Student: One glutamate on the target is ringed by backbone hydrogen bonds from the binder. What are these two proteins?

Tutor: The target is a ribosomal protein/NADH dehydrogenase domain-containing protein from Acytosteliales, possibly just one domain, and the binder is a nanobody. All structures and outcomes here are computed and would need experimental confirmation.

Student: Here are the sequences, each numbered sequentially rather than by an antibody scheme.

Target: MQRFYKVLDLPKPKQYSALYKAYCMQKIYLYNTEKITFITSKYGKDVTGSRMFKYTYLEPFKYWNSDVQFEEKKMISGEPGVEIKKVDGTVHFIAGRGKTADQLITEVLEKADGKKINVNIPDY

Starting binder: QVQLQESGGGLVQAGGSLRLSCAVSGITVSDAFLYWYRQAPGKQRELVAIILFLDFTTYADSAKGRFTISRDNTKNTVYLQMDNLKPEDTAVYYCNAVYPYGEYWGQGTQVTVSS

Modelled complex:
């Protein structure tokens, strides 16, 4: 990932420490989760929450959870949302249409056993 | 060329079972959303079942508990197991695959459930 501060709508960093700070604000470990597939749709309406979810949460998830498989799928139509496979084989799907990024993250954390980690970030 | 070919339809007594198959060529089933639809004479085509990339499944209310969608990636085939069939399940059943650059349909297979 490059230019993460642009994706997260943060000030341009002078050093990698600002990028690290941006990711620490969304430091979340996903427990008992094997794979997450993020699905977007070319056609359809009311997908703004899915785009904001990608920028706010999905990239930090990838950064902090290298043992979890992540896929992004762009489909011509159909079912935008987040598909989650747990280590026990259970599969969940959170539909993305009509939801804000905050609504999506709430449901995603519930199904992916997400735990936010408080990080003490020095002010440089 | 993407092709979808349904099979496994036929005549069955109420309470019986059928397994529909949809053989897919030109596309990998693991890369598509996969659907079963049905259309009874004089009625609109209706969704029956969906399977997503990680095998999340969902069903129309009329199919829940009786029908199971699945796929076999090694055979590039989608299935619809239909149990406890009722006369109102009589229809032509279609498989449908949605891919990043296209959407494809089979020509259908007839299912007839006698009372």
């Amino acid at each position: 990932m490059q230019r993460f501060y642009k994706v997260l709508d943060l000030p341009k960093p002078k050093q990698y420490s600002a990028l690290y700070k941006a990711y620490c604000m969304q430091k979340i470990y996903l427990y008992n989760t094997e794979k997450i597939t993020f699905i977007t749709s070319k056609y359809g309406k009311d997908v703004t929450g899915s785009r904001m979810f990608k920028y706010t949460y999905l990239e930090p998830f990838k950064y902090w959870n290298s043992d979890v498989q992540f896929e992004e799928k762009k489909m011509i139509s159909g079912e935008p949302g987040v598909e989650i496979k747990k280590v026990d084989g259970t599969v969940h799907f959170i539909a993305g249409r009509g939801k804000t990024a905050d609504q999506l993250i709430t449901e995603v954390l519930e199904k992916a056993d997400g735990k936010k980690i408080n990080v003490n970030i020095p002010d440089y | 060329q993407v092709q979808l070919q349904e099979s496994g339809g036929g005549l069955v007594q109420a309470g019986g079972s059928l397994r529909l198959s949809c053989a897919v060529s030109g596309i990998t089933v693991s890369d598509a959303f996969l659907y079963w639809y049905r259309q009874a004479p004089g009625k609109q085509r209706e969704l029956v079942a969906i399977i997503l990339f990680l095998d999340f499944t969902t069903y129309a209310d009329s199919a829940k508990g009786r029908f199971t969608i699945s796929r076999d990636n090694t055979k590039n085939t989608v299935y619809l197991q239909m149990d406890n069939l009722k006369p109102e399940d009589t229809a032509v059943y279609y498989c449908n695959a949605v891919y990043p650059y296209g959407e494809y349909w089979g020509q259908g297979t007839q299912v007839t459930v006698s009372s």

Where do they meet?

Tutor: That glutamate is the target's Glu83, held by the backbone of binder residues 53 to 56 in CDR2. CDR1 and CDR3 reach the target's Met75 and its surroundings. Every swap is made on the binder's best design so far, the incumbent.

Student: After Phe53 to Ser, is binding more or less avid?

Tutor: Less avid, the prediction suggests. Phe53 lies against the target's Ile39, Lys73 and Met75. The variant cannot be placed reliably, but serine is presumably too small and polar for that greasy patch.

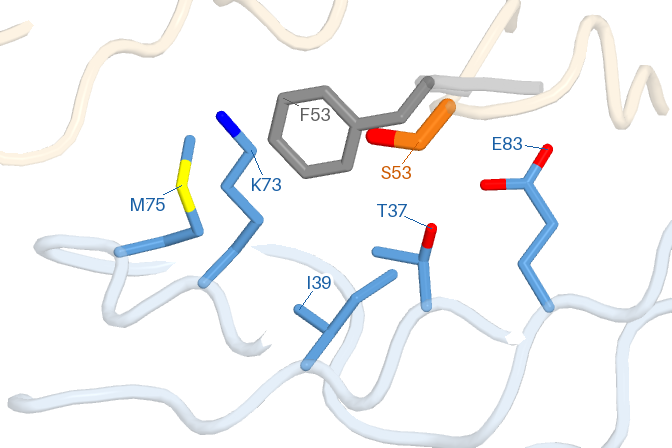
Phe53 to Ser overlaid on the earlier pose near Ile39, Lys73 and Met75, with the old side chain gray, the new orange and target residues blue. These views use one predicted model apiece and draw its polar contacts as dashes; the text goes by what most predictions agree on, which may be fewer bonds.

Student: Could Asp31 to Thr, Ala32 to Pro and Leu54 to Phe boost binding?

Tutor: No, they are predicted to reduce it. Threonine cannot keep Asp31's salt bridge to the target's Lys73, proline constrains CDR1 near Met75, and phenylalanine adds bulk by Lys35 and Glu83. With no dependable pose, any could be responsible.

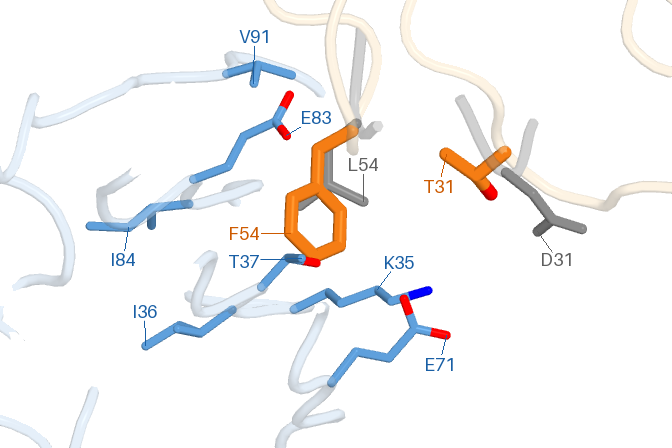
Leu54 to Phe and Asp31 to Thr overlaid on the earlier pose near Lys35, Glu71 and Glu83.

Student: Tell me plainly whether Phe53 to Leu helps or harms.

Tutor: It harms predicted binding, and the placement is uncertain. Leucine is hydrophobic too, so the patch probably needs the ring's size or flat shape.

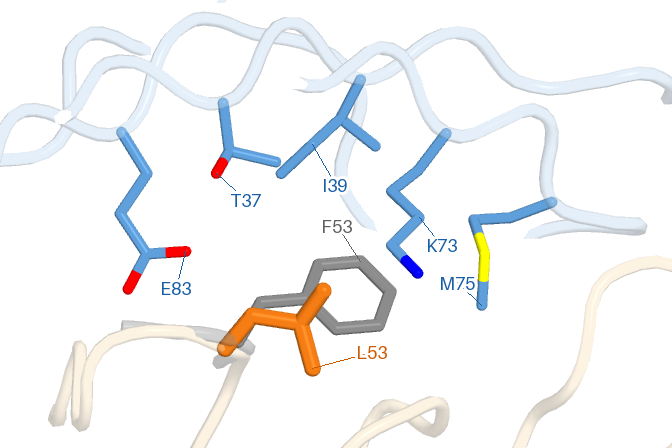
Phe53 to Leu overlaid on the earlier pose near Ile39, Lys73 and Met75.

Student: Is binding gained or reduced with Tyr35 to Gly?

Tutor: Reduced, as modelled, with no trustworthy pose. This CDR1 tyrosine only grazes the target's Gly78 and Glu79, so its contacts hardly explain the loss.

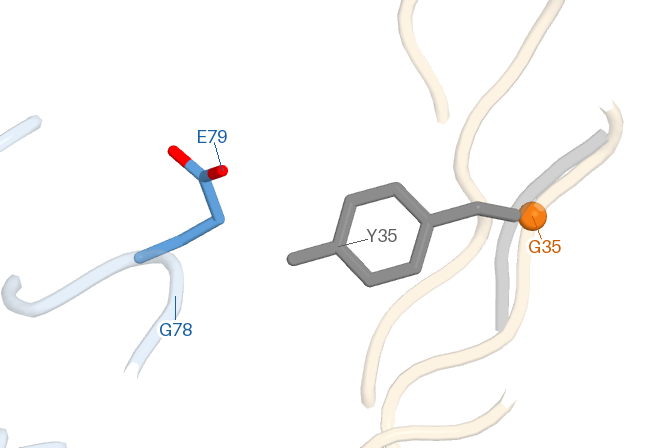
Tyr35 to Gly overlaid on the earlier pose beside Gly78 and Glu79.

Student: Does the Tyr35 to Ser variant bind less or more avidly than the incumbent?

Tutor: Less avidly, by prediction, and again its position is unresolved. A small hydroxyl side chain is no substitute; perhaps the ring supports the binder's own loops.

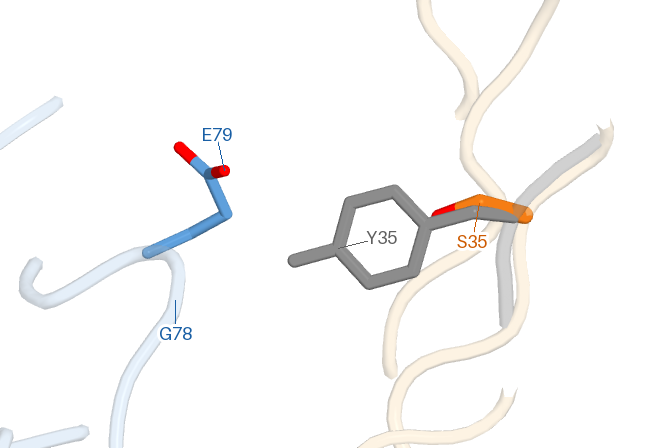
Tyr35 to Ser overlaid on the earlier pose beside Gly78 and Glu79.

Student: Are Asp31 to Tyr, Phe33 to His and Phe53 to Glu likely to strengthen binding?

Tutor: No, they are expected to weaken it. No clear pose emerges. The salt-bridging charge goes, and both phenylalanines covering the target's Ile39 and Met75 turn polar, so there are several suspects.

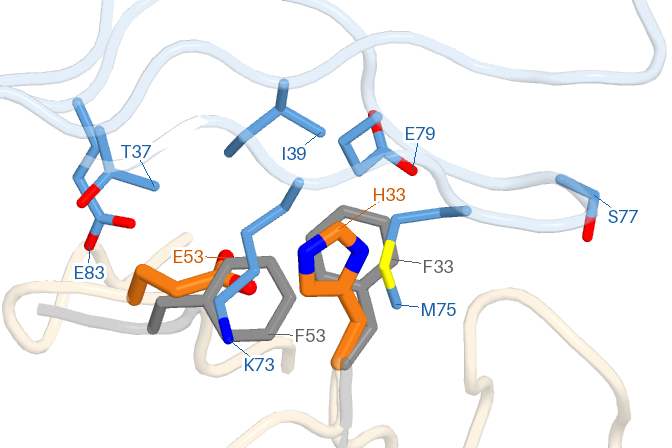
Phe53 to Glu and Phe33 to His overlaid on the earlier pose around Ile39, Met75 and Glu79.

Student: With Leu54 to Trp and Pro100 to Ile, is binding more or less avid?

Tutor: Less avid, the modelling suggests, without a firm placement. Tryptophan may crowd the target's Lys35 and Glu83, but CDR3's Pro100, which rests on Met75, changes too.

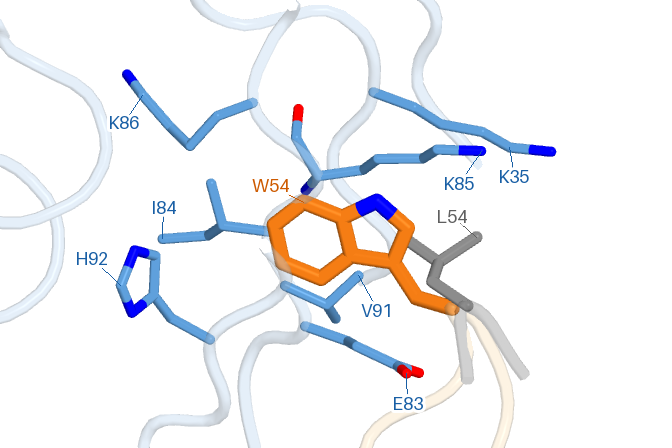
Leu54 to Trp overlaid on the earlier pose near Lys35, Glu83 and Val91.

Student: Could Phe33 to Leu with Asp55 to Tyr boost binding?

Tutor: No, a reduction is predicted. Phe33 spans the target's Ile39, Met75, Gly78 and Glu79, while Asp55 belongs to the turn around Glu83. The variant docks unconvincingly, and neither swap is isolated.

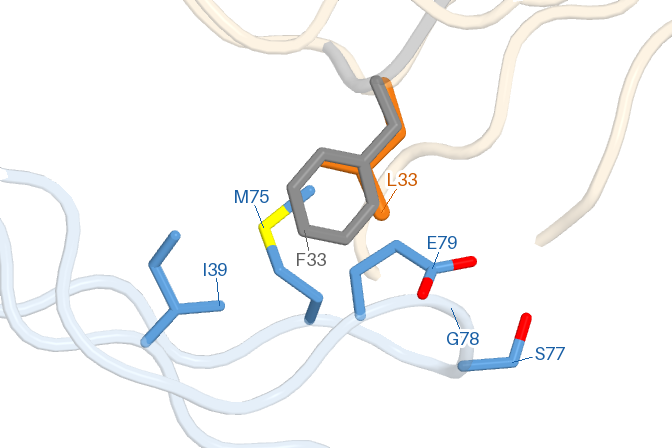
Phe33 to Leu overlaid on the earlier pose near Ile39, Met75 and Glu79.

Student: Does Asp55 to Glu alone help or harm?

Tutor: It harms computed binding and leaves the pose in doubt. Position 55 bonds to the target's Glu83 through its backbone, so a longer acid may unsettle the turn or repel that carboxylate.

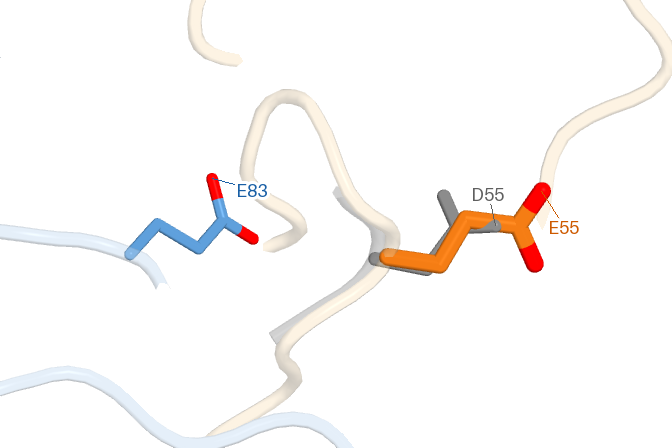
Asp55 to Glu beside Glu83.

Student: Is binding gained or reduced with Pro100 to Gln?

Tutor: Gained, the prediction says, making this the incumbent. Proline's contact with the target's Met75 gives way to glutamine lying against Lys74, plus a backbone-to-backbone hydrogen bond with Ile76. Removing the proline ring plausibly frees CDR3 to pair with that stretch.

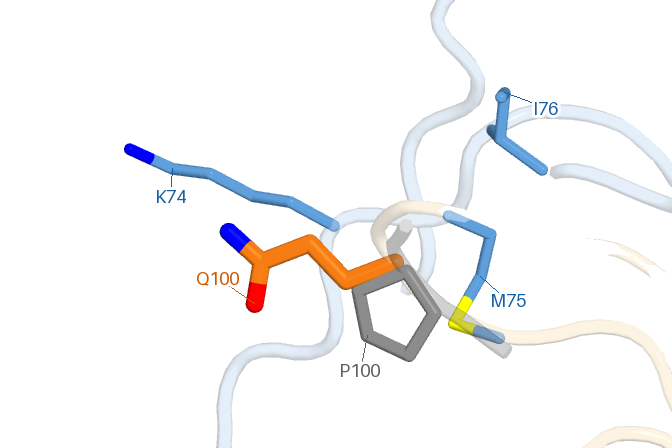
Pro100 to Gln beside Lys74, Met75 and Ile76.

Student: How does the Leu52 to Val variant compare with the new incumbent?

Tutor: It is predicted to bind far less avidly, with no credible placement. CDR2's Leu52 now nestles against the target's Glu83 and Phe93; shorter, beta-branched valine probably fits that space poorly.

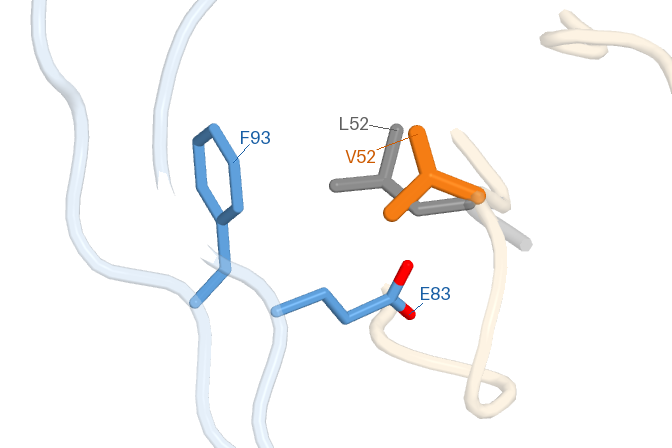
Leu52 to Val overlaid on the earlier pose beside Glu83 and Phe93.

Student: Are Asp31 to Phe and Tyr101 to Ile likely to strengthen binding?

Tutor: No, they are expected to weaken it greatly, and the pose is unreliable. Tyr101 merely brushes the target's Ile76, so losing the salt bridge to Lys73 is the more obvious suspect, though untested alone.

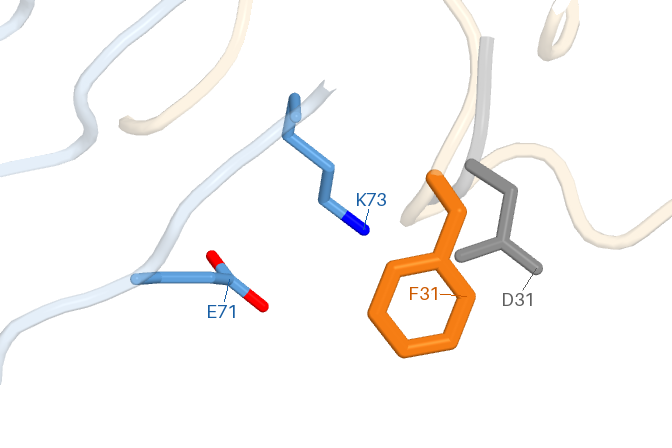
Asp31 to Phe overlaid on the earlier pose near Glu71 and Lys73.

Student: After Leu52 to Ile and Gln100 to Arg, is binding more or less avid?

Tutor: Much less avid, as computed, with no settled pose. Isoleucine brings valine's branching to the spot by the target's Phe93, and arginine puts positive charge near Lys74. Either could hurt.

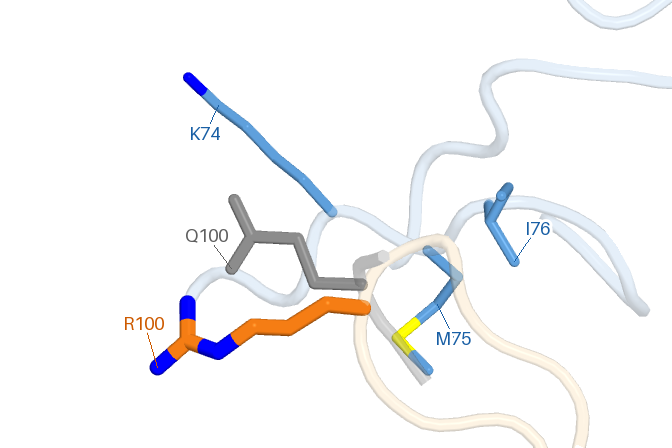
Gln100 to Arg overlaid on the earlier pose beside Lys74, Met75 and Ile76.

Student: Could Asp55 to Gly with Tyr99 to Asn boost binding?

Tutor: Yes, a large boost is predicted, and this becomes the incumbent. Both positions keep their backbone bonds, 55 to the target's Glu83 and 99 to Ile76, while Gln100 loses its own to Ile76. The contacts don't explain the gain. Glycine may ease the turn and remove repulsion from Glu83, but asparagine could contribute too.

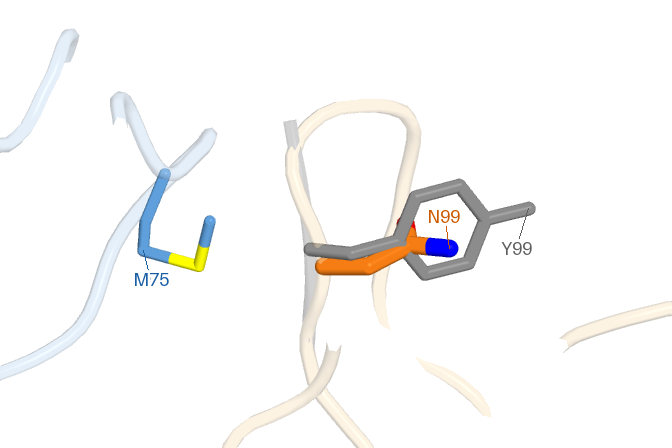
Tyr99 to Asn near Met75.

Student: Plainly, do Phe33 to Ile, Phe56 to Trp and Glu103 to Ile help or harm?

Tutor: They help predicted binding and are carried forward together. Ile33 keeps the target's Met75 and Glu79 but gives up Ile39 and Gly78. Trp56 retains the contacts with Glu83, Val91, His92 and Phe93, perhaps covering them more fully. Ile103 only skims Ile76 and Ser77. Meanwhile the binder's Tyr35 gains a hydrogen bond to Glu79, which Leu52 now touches. No single swap can claim the credit.

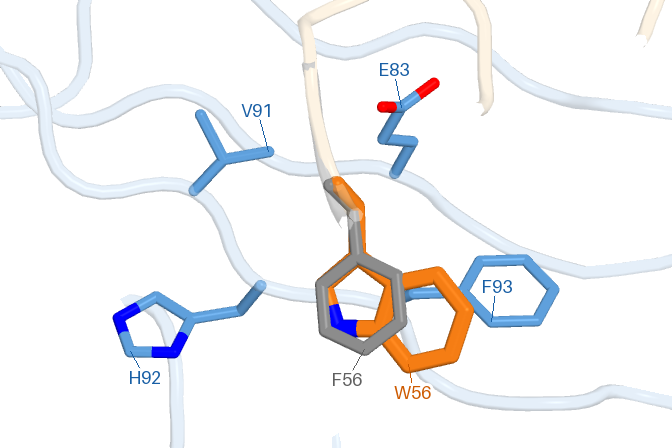
Phe56 to Trp against Glu83, Val91, His92 and Phe93.

Student: Is binding gained or reduced with Val98 to Thr?

Tutor: Neither; it is predicted to stay about level, so the incumbent stands. These similarly shaped residues both sit at the fringe of the target's Met75, Ile76 and Ser77. Phe53 loses contact with Thr37, at little apparent cost.

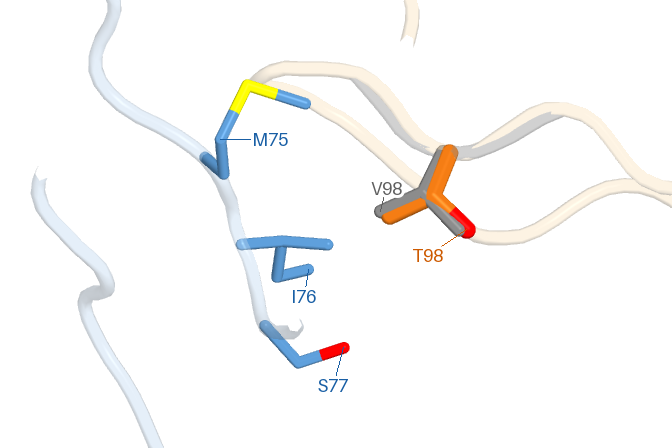
Val98 to Thr near Met75, Ile76 and Ser77.

Student: Does a variant with Ile33 to Gln, Trp56 to Gln and Ile103 to Thr bind less or more avidly?

Tutor: Far less avidly, by prediction. Gln33 adds a hydrogen bond to the target's Glu79 backbone, and Thr103 one to Ser77. But Gln56, though still against Val91, His92 and Phe93, loses Glu83, and the binder's Tyr35 and Leu52 let go of Glu79, with Leu52 also leaving Glu83. The new polar bonds and scattered new contacts apparently cannot repay those losses and the reduced hydrophobic cover.

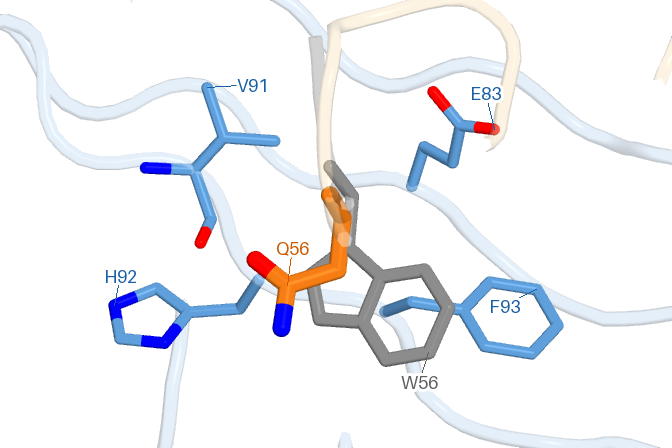
Trp56 to Gln beside Glu83, Val91, His92 and Phe93.

Student: Which design is best overall?

Tutor: The one carrying Phe33 to Ile, Asp55 to Gly, Phe56 to Trp, Tyr99 to Asn, Pro100 to Gln and Glu103 to Ile. It has a confidently modelled interface and is predicted to bind far better than the start.

Best design: QVQLQESGGGLVQAGGSLRLSCAVSGITVSDAILYWYRQAPGKQRELVAIILFLGWTTYADSAKGRFTISRDNTKNTVYLQMDNLKPEDTAVYYCNAVNQYGIYWGQGTQVTVSS

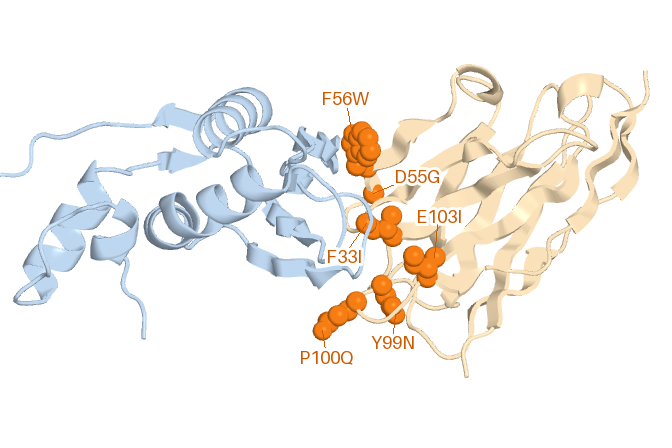
The final complex, target pale blue and binder pale orange, with side chains that differ from the start as orange spheres.

Student: So what does this target want?

Tutor: The predictions favor a CDR2 turn whose backbone grips the target's Glu83, with Leu52 against Phe93, Phe53 over Ile39 and Met75, Leu54 by Lys35, and an aromatic at 56 across Val91 to Phe93. In CDR1 they favor Asp31 facing Lys73, a hydrophobic residue at 33 on Met75, and Tyr35 reaching Glu79. In CDR3 they favor glutamine at 100 beside Lys74 and backbone pairing with Ile76. Gly55, Asn99, Ile33, Trp56 and Ile103 are supported only in combination, as are the cases for keeping Asp31 and Leu54.

They disfavor shrinking the binder's Leu52, Phe53 or Tyr35, lengthening the acid at 55, and trading hydrophobic cover for extra hydrogen bonds.